# Shaping a minibinder for a MOSC beta barrel protein

The target is a MOSC N-terminal beta barrel domain-containing protein from Actinomycetota, or possibly one domain of it. The site consists mostly of loops, with short stretches of strand and helix, and mixes charged side chains with prolines and alanines.

Target sequence: MVTLESPADGAGNPTVALVRAVRVFPVKGMDAAAARTVRLDGAGVVGDRRHAVVDEAGVLLTADAEPRLRSVSAWLDTDSAVRLDVPGAAPGLGAEAAGAALTEYLGRWVHVTPVDPSRTLDAPVHIVSVQALEAAERGEHEVADCACSLDEPRSNFVVDVRDEAGAAGREEDWIGRRMRIGDAVVEVERKPGHCLGVYAQVVVPGEVQAGDAAVLVP

The starting design is a 70-residue minibinder: RDPDDADPRELLWHLYRYYRRRPEDPAAAELLRRWLRRAAAGEPVDRDDPEFRRFVERARRSRRFRRRFD

The two are predicted to dock like this:
Amino acid sequence: MVTLESPADGAGNPTVALVRAVRVFPVKGMDAAAARTVRLDGAGVVGDRRHAVVDEAGVLLTADAEPRLRSVSAWLDTDSAVRLDVPGAAPGLGAEAAGAALTEYLGRWVHVTPVDPSRTLDAPVHIVSVQALEAAERGEHEVADCACSLDEPRSNFVVDVRDEAGAAGREEDWIGRRMRIGDAVVEVERKPGHCLGVYAQVVVPGEVQAGDAAVLVP
Amino acid sequence: RDPDDADPRELLWHLYRYYRRRPEDPAAAELLRRWLRRAAAGEPVDRDDPEFRRFVERARRSRRFRRRFD
Repeated sequence: MVTLESPADGAGNPTVALVRAVRVFPVKGMDAAAARTVRLDGAGVVGDRRHAVVDEAGVLLTADAEPRLRSVSAWLDTDSAVRLDVPGAAPGLGAEAAGAALTEYLGRWVHVTPVDPSRTLDAPVHIVSVQALEAAERGEHEVADCACSLDEPRSNFVVDVRDEAGAAGREEDWIGRRMRIGDAVVEVERKPGHCLGVYAQVVVPGEVQAGDAAVLVP
Repeated sequence: RDPDDADPRELLWHLYRYYRRRPEDPAAAELLRRWLRRAAAGEPVDRDDPEFRRFVERARRSRRFRRRFD
């Protein structure tokens, strides 16, 4: 077992979790690549869900309406351009070539386009715990999203909850609280209606990477 | 269904997706991506390659990976 040293901050606030993974999902409904670090700004995770697949009528495709989107992966390259891995095509396509590949894959005309995040996001930040994911895999709690048994939630942060802080508990116990995660501060707002984890808003922008501590703060 | 019964290109794709989301082994994801490019260019997938077998064996331990073949 690899344990990261994550002491209480200088004000005596104990670490309640360690970040295990950070993720950006550039295209609504698609899977993502692992990231080493992400940046939070006032709008959420930079680059997150800033693109969508639309049909010829401009209708935004969701993974609920088109489940095959879950088999497509997207990431941001070093120039912040979207790259897609579409089944049956070479990996790493730019948005224009990806549109052609998706059209063939889905059997109808579509393309990838920038969109306002108000059209793609329920909340700026989504956090889930390893513990919640493991319990769901064992069938120990009900997940309303019928597709969740096959795929991980599309969460920006996967955290490993620490017992050290006593009954700090699960991510649900953090609702209404502020949390410093890496260099950023978020306010944990609510549970999603149909998925694991919790939604949060950004209070203080900053960077977050795997291994960073999550600390409840005033 | 058994990953060993899957089409080799389909299996390679699912392996790539599995490793792509896991930050602990970025070299595996990069190698799998290179193999996908070669497969897209018409090269056959060598499922007997020792590294390919190792990737399958590690991924097979995940229930989430196995469910993609049900």

All structures and changes in binding described here are computed predictions, not laboratory measurements. Each candidate makes its substitutions in the best design so far and is compared with it.

## Candidate 1: R33S

The starting design cannot be placed reliably on the target, so R33, in binder helix 2, has no known partner. What does a small, neutral serine do here?

Prediction: The candidate ranks better, and R33S is kept. S33 only grazes target P91, too little to explain the gain, though removing a long, charged side chain may let the helix approach.

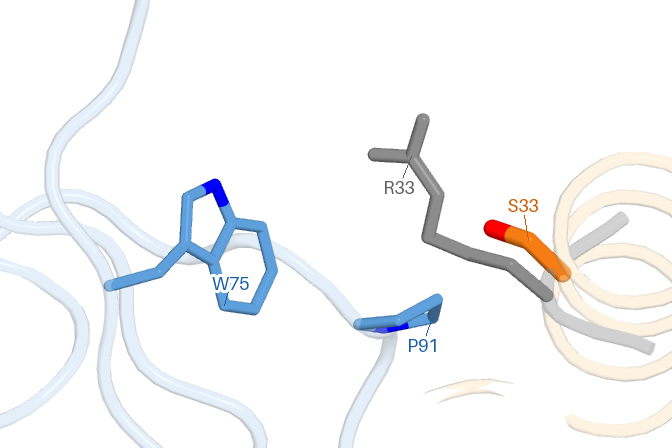
R33S near target W75 and P91, with the old side chain gray, the new one orange and target residues blue. These views use one predicted model apiece and draw its polar contacts as dashes; the description keeps to bonds found in a majority of the models.

## Candidate 2: W13Y and E24G

W13, in binder helix 1, lies against target D85, V86 and P87, while binder loop residue E24 has no lasting partner. What follows when they become tyrosine and glycine?

Prediction: The modelled interaction gets stronger, and both substitutions carry forward. Y13 preserves the packing and adds hydrogen bonds to the backbone of target S71 and D85, while G24 stays free. Binder R67 also gains a hydrogen bond to the backbone of target L150. Tyrosine's hydroxyl, which can both donate and accept hydrogen bonds, is a plausible cause, but this pair does not isolate it.

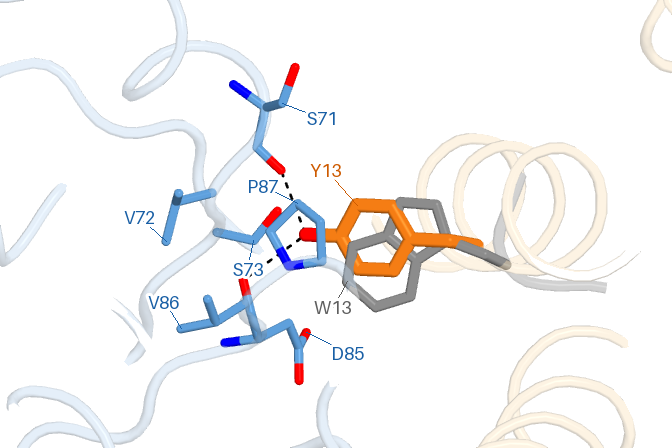
W13Y beside target S71, D85, V86 and P87.

## Candidate 3: Y13A and R21H

Binder Y13 has the contacts just described, and R21, further along helix 1, forms salt bridges with target D31 and E152. How do alanine and histidine compare?

Prediction: This candidate ranks far worse and is dropped. The binder no longer has a dependable placement. Alanine lacks the ring and hydroxyl, and histidine is shorter than arginine and mostly neutral, so either change could be responsible.

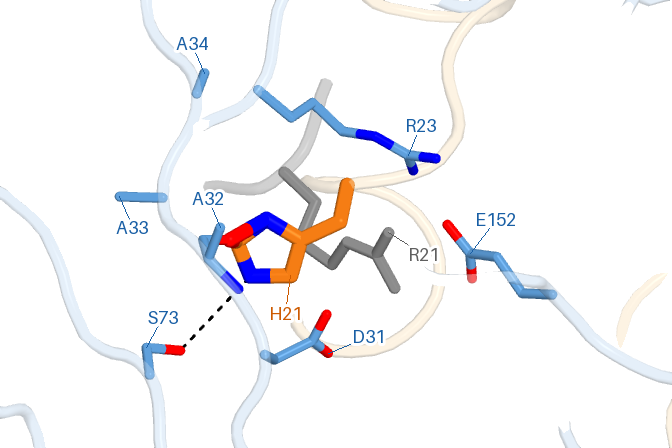
R21H near target R23, D31 and E152.

## Candidate 4: H14Q and P26E

H14, in binder helix 1, brushes target S71, and P26, in helix 2, makes no consistent contact. What happens with glutamine and glutamate in their places?

Prediction: The pair ranks better and joins the best design so far. Q14 has no regular partner, but E26 forms a salt bridge with target R36. Binder R64 gains a hydrogen bond to the backbone of target D151, as binder R67 loses its bond to target L150. The new charge pair may help, though its share is unknown.

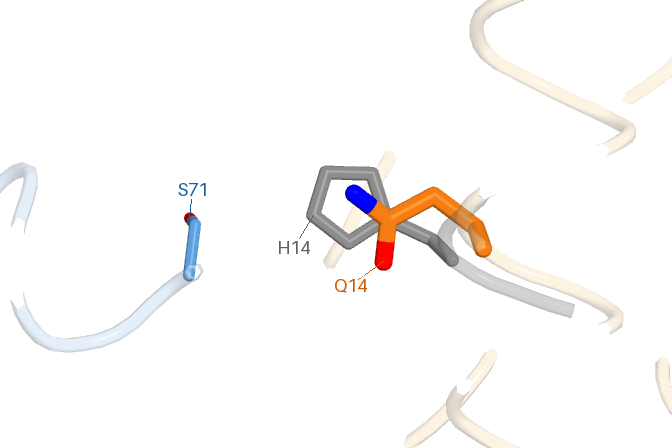
H14Q next to target S71.

## Candidate 5: R9Y

R9, in binder helix 1, has no stable contact with the target. What if it becomes an aromatic tyrosine?

Prediction: The modelled interaction gets much weaker, so R9 stays. Y9 rests against target G88, and binder R64 gains a salt bridge with target E137. These contacts do not explain the loss, and they show that touching more of the target need not help.

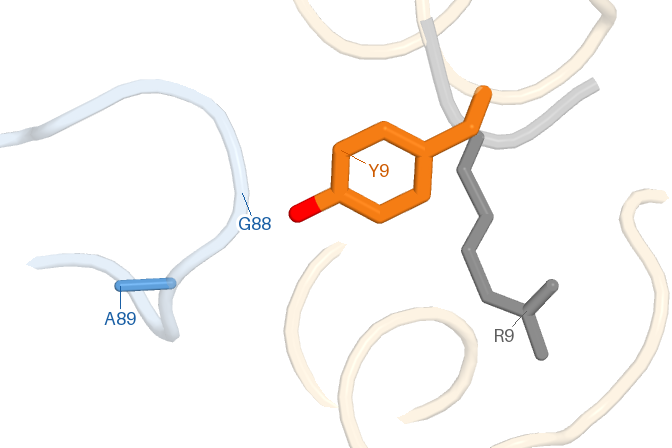
R9Y beside target G88 and A89.

## Candidate 6: R20E and E26N

R20, in binder helix 1, lies against target A33 and W75, and its backbone hydrogen-bonds to that of target A34. Binder E26 pairs with target R36. What comes of reversing the first charge and neutralizing the second?

Prediction: The design ranks far worse, and neither substitution is retained. The binder sits differently, with neither new residue holding the target. A glutamate at position 20 may be repelled by this acid-rich site, although both changes could contribute.

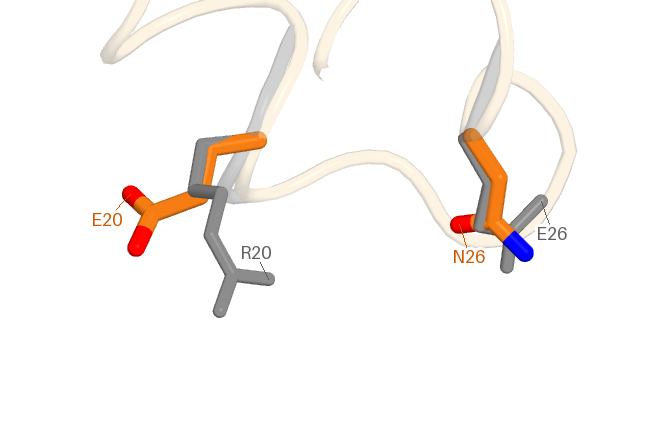
R20E and E26N, with the old binder laid onto the new pose and no target residue close enough to draw.

## Candidate 7: Y13W

Binder Y13 rests on target D85, V86 and P87 and bonds to the backbone of S71 and D85. What does restoring tryptophan do on its own?

Prediction: A much weaker modelled interaction results, so Y13 remains. W13 covers the same residues but makes neither hydrogen bond, and binder A40 loses contact with target A90. This isolated substitution suggests that aromatic packing is not enough, and that tyrosine's hydroxyl and smaller ring suit the spot.

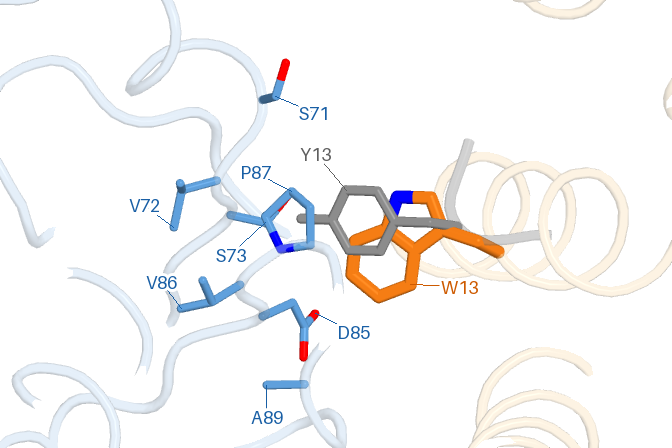
Y13W among target S71, D85, V86, P87 and A89.

## Candidate 8: R20M and E26K

Return to binder R20, on target A33, A34 and W75, and binder E26, paired with target R36. How do methionine and lysine fare?

Prediction: The ranking is about the same, and the best design so far stands. M20 keeps the backbone bond to target A34 and the packing on W75. K26 has no salt bridge, binder R64 and R67 lose contacts with target D151, and binder R21 gains one with target A32.

The bridge to target R36 therefore looks dispensable. Set beside candidate 6, this suggests that position 20 needs a long side chain that can lie on target W75 without bringing negative charge.

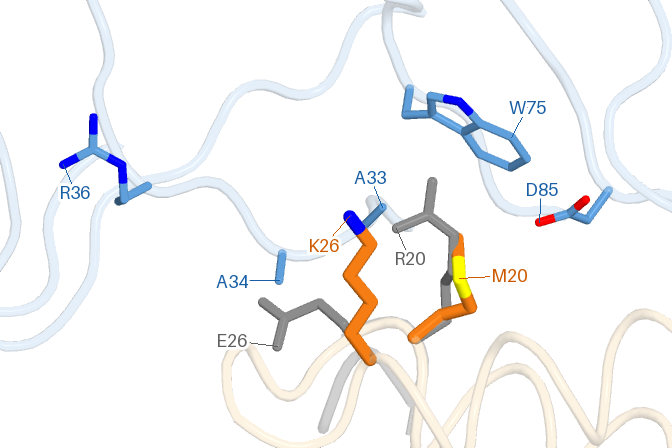
R20M and E26K near target A33, A34, R36, W75 and D85.

## Candidate 9: Y13W and P23F

Binder Y13 bonds to the target backbone at S71 and D85, and binder loop residue P23 sits against target A34. What if both become larger aromatics?

Prediction: The candidate ranks far worse and is discarded. No reliable placement emerges. Y13W is already damaging alone, so the effect of P23F cannot be read separately.

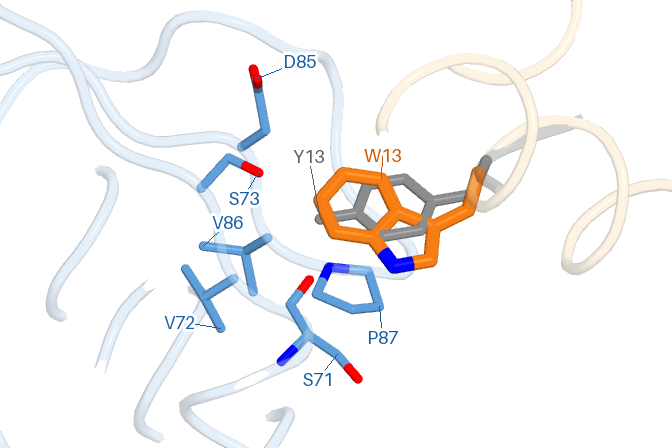
Y13W near target S71, D85, V86 and P87, with the variant laid onto the earlier design's pose.

## Candidate 10: Y16L

Y16, in binder helix 1, hydrogen-bonds to target D85 and packs against it and target P91. What does leucine, with no ring or hydroxyl, change?

Prediction: The modelled interaction gets stronger, and Y16L is adopted. L16 only skims those residues, but binder R20 now lies against target D85 and forms a salt bridge with it. The smaller side chain probably makes room for arginine, giving the aspartate a charged partner in place of a neutral one.

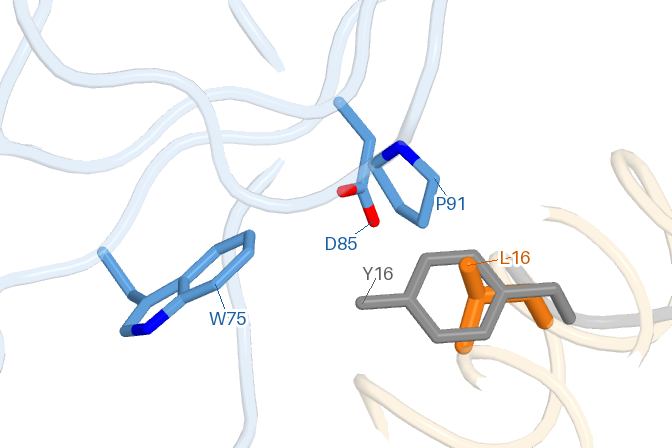
Y16L beside target W75, D85 and P91.

## Candidate 11: Y13W and R64A

Binder Y13 retains its packing and backbone bonds. R64, in binder helix 4, bridges to target E137, bonds to the backbone of D151 and lies against D151 and E152. What do tryptophan and alanine do together?

Prediction: Together they rank far worse, and both are set aside. W13 packs only against target P87 and A64 only against target E152, while binder S33 gains packing on target P91. The lost tyrosine contacts could be enough to account for this, leaving the cost of R64A uncertain.

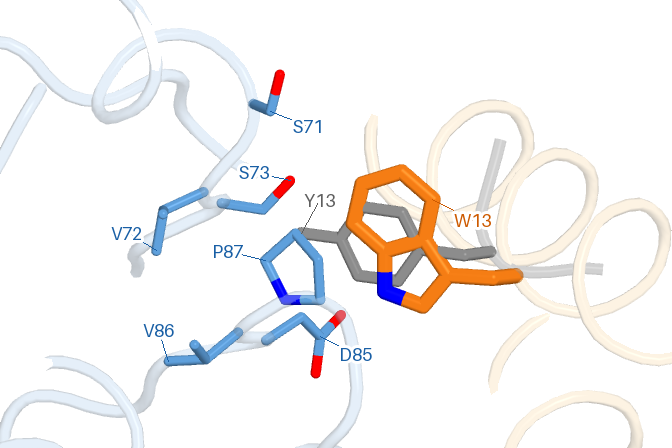
Y13W with target S71, D85, V86 and P87.

## Candidate 12: R37E

R37, in binder helix 2, leans on target P91. Does reversing its charge matter?

Prediction: The modelled interaction hardly changes, and R37 stays. E37 leans on the same proline, suggesting that this contact uses the side chain's carbon stem more than its charged tip.

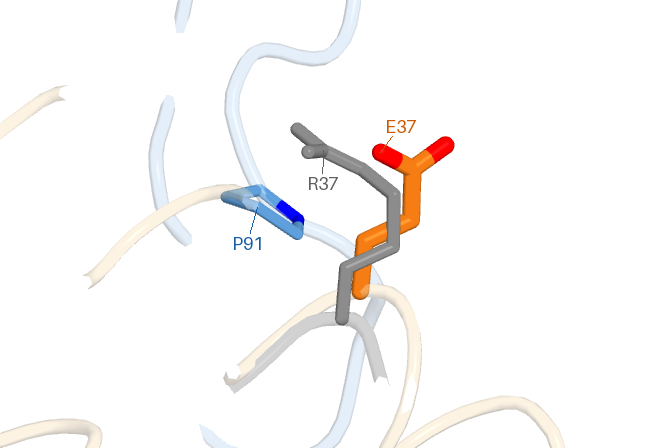
R37E next to target P91.

## Candidate 13: R21E and R68L

Binder R21 bridges to target D31 and E152 but also sits near the positive target R23. R68, in binder helix 4, just reaches target D31. How do glutamate and leucine perform?

Prediction: The modelled interaction gets far weaker, so both arginines remain. E21 loses the salt bridges and faces the like charge of target D31, and L68 makes no lasting contact. Binder R64 gains a bridge to target D31 and loses its bond to D151. Repulsion at position 21 is a likely cause, though R68L is not tested separately.

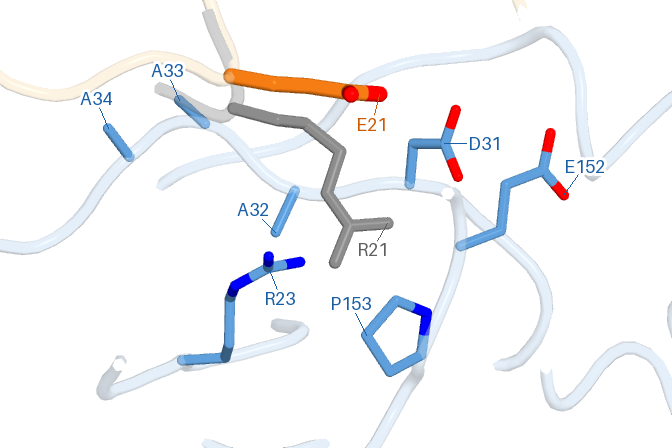
R21E among target R23, D31 and E152.

## Candidate 14: R63A

R63, in binder helix 4, has only a glancing contact with target E137. What happens when it is trimmed to alanine?

Prediction: The candidate ranks about level and is not carried forward. A63 has no steady partner, so the original contact probably contributes little.

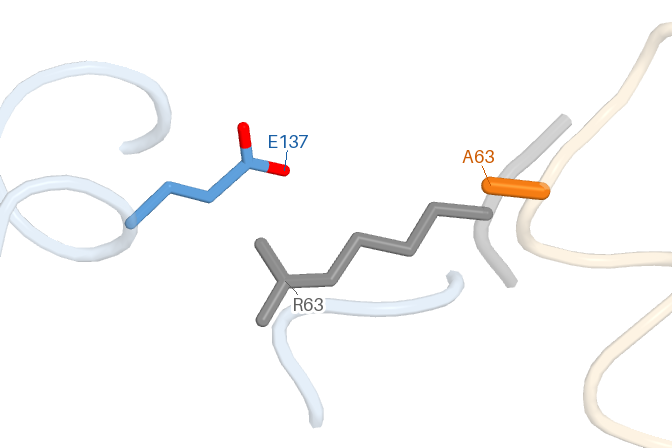
R63A near target E137.

## Candidate 15: R17F and R64Q

R17, in binder helix 1, bridges to target D31, bonds to the backbone of target R70 and rests on S71. Binder R64 engages target E137, D151 and E152. What follows when phenylalanine and glutamine replace these arginines?

Prediction: The design ranks better, and both substitutions are kept. F17 lies across target D31, S71 and V72. Q64 still packs against target D151 and E152, without arginine's salt bridge or hydrogen bond. Binder R68 gains a hydrogen bond to target S71, while binder R21 loses its packing on target D31. The ring's broad contact may outweigh the lost polar bonds, but neither substitution is isolated.

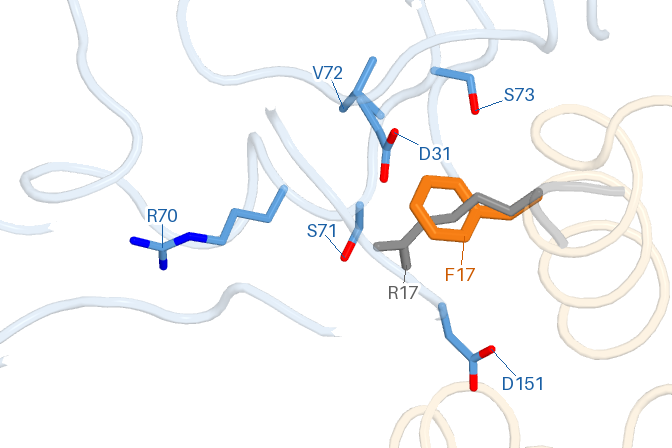
R17F beside target D31, R70, S71 and V72.

## Candidate 16: F17I and R22L

Binder F17 covers target D31, S71 and V72, and binder loop residue R22 lightly touches target A34. How do the branched side chains of isoleucine and leucine compare?

Prediction: The modelled interaction gets weaker, and neither is adopted. I17 meets target S73 instead, while L22 still only brushes A34. Binder A40 leaves target A90, and binder R68 trades its bond to target S71 for a bridge to D31. Binder R21 and R63 gain packing on target D31 and E137, respectively. Since position 22 changes little, the missing flat ring is the likelier cause.

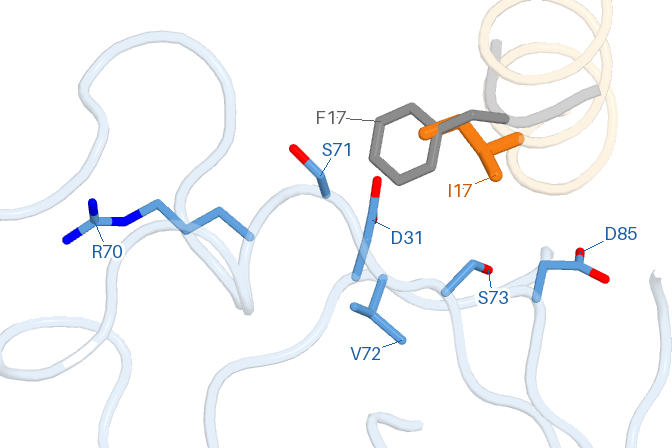
F17I near target D31, S71, V72 and S73.

## What this target wants from a binder

The overall best is candidate 15, which carries W13Y, H14Q, Y16L, R17F, E24G, P26E, R33S and R64Q. It ranks far better than the start, and its interface is predicted with confidence.

Final sequence: RDPDDADPRELLYQLLFYYRRRPGDEAAAELLSRWLRRAAAGEPVDRDDPEFRRFVERARRSRQFRRRFD

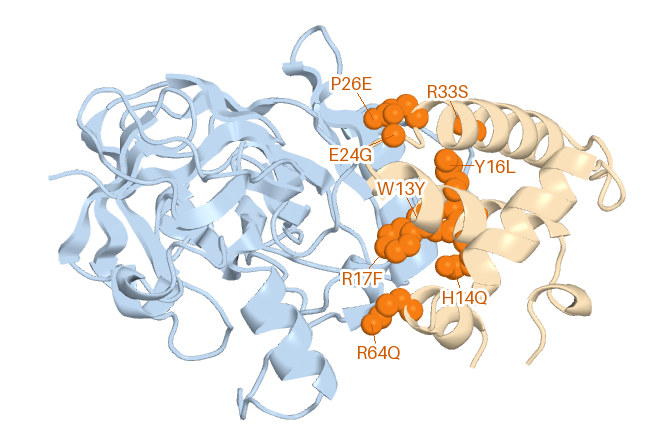
The final complex, with the target pale blue, the binder pale orange and side chains that differ from the start as orange spheres.

The predictions favor an interface centered on binder helix 1. The clearest preference is tyrosine at 13, which packs against target D85, V86 and P87 while bonding to the target backbone. Leucine at 16 is favored over tyrosine, apparently letting binder R20 reach target D85 as it lies on W75. Paired substitutions give less certain support for phenylalanine at 17, a long, non-acidic side chain at 20, and arginine at 21 to meet target D31 and E152.

Around this core, binder P23 rests on target A34, and binder L36, R37 and A40 cover target P91 and A90, with either charge tolerated at 37. Binder S62, Q64 and R68 offer polar side chains to target D151, E152 and S71. The bridge from binder E26 to target R36 appears optional, as does the long side chain of binder R63.

In the binder, the predictions argue against tryptophan at 13 and tyrosine at 9. More tentatively, they disfavor alanine at 13, isoleucine at 17, histidine at 21, and negative charge at 20 or 21, where it would face the target's own acidic residues.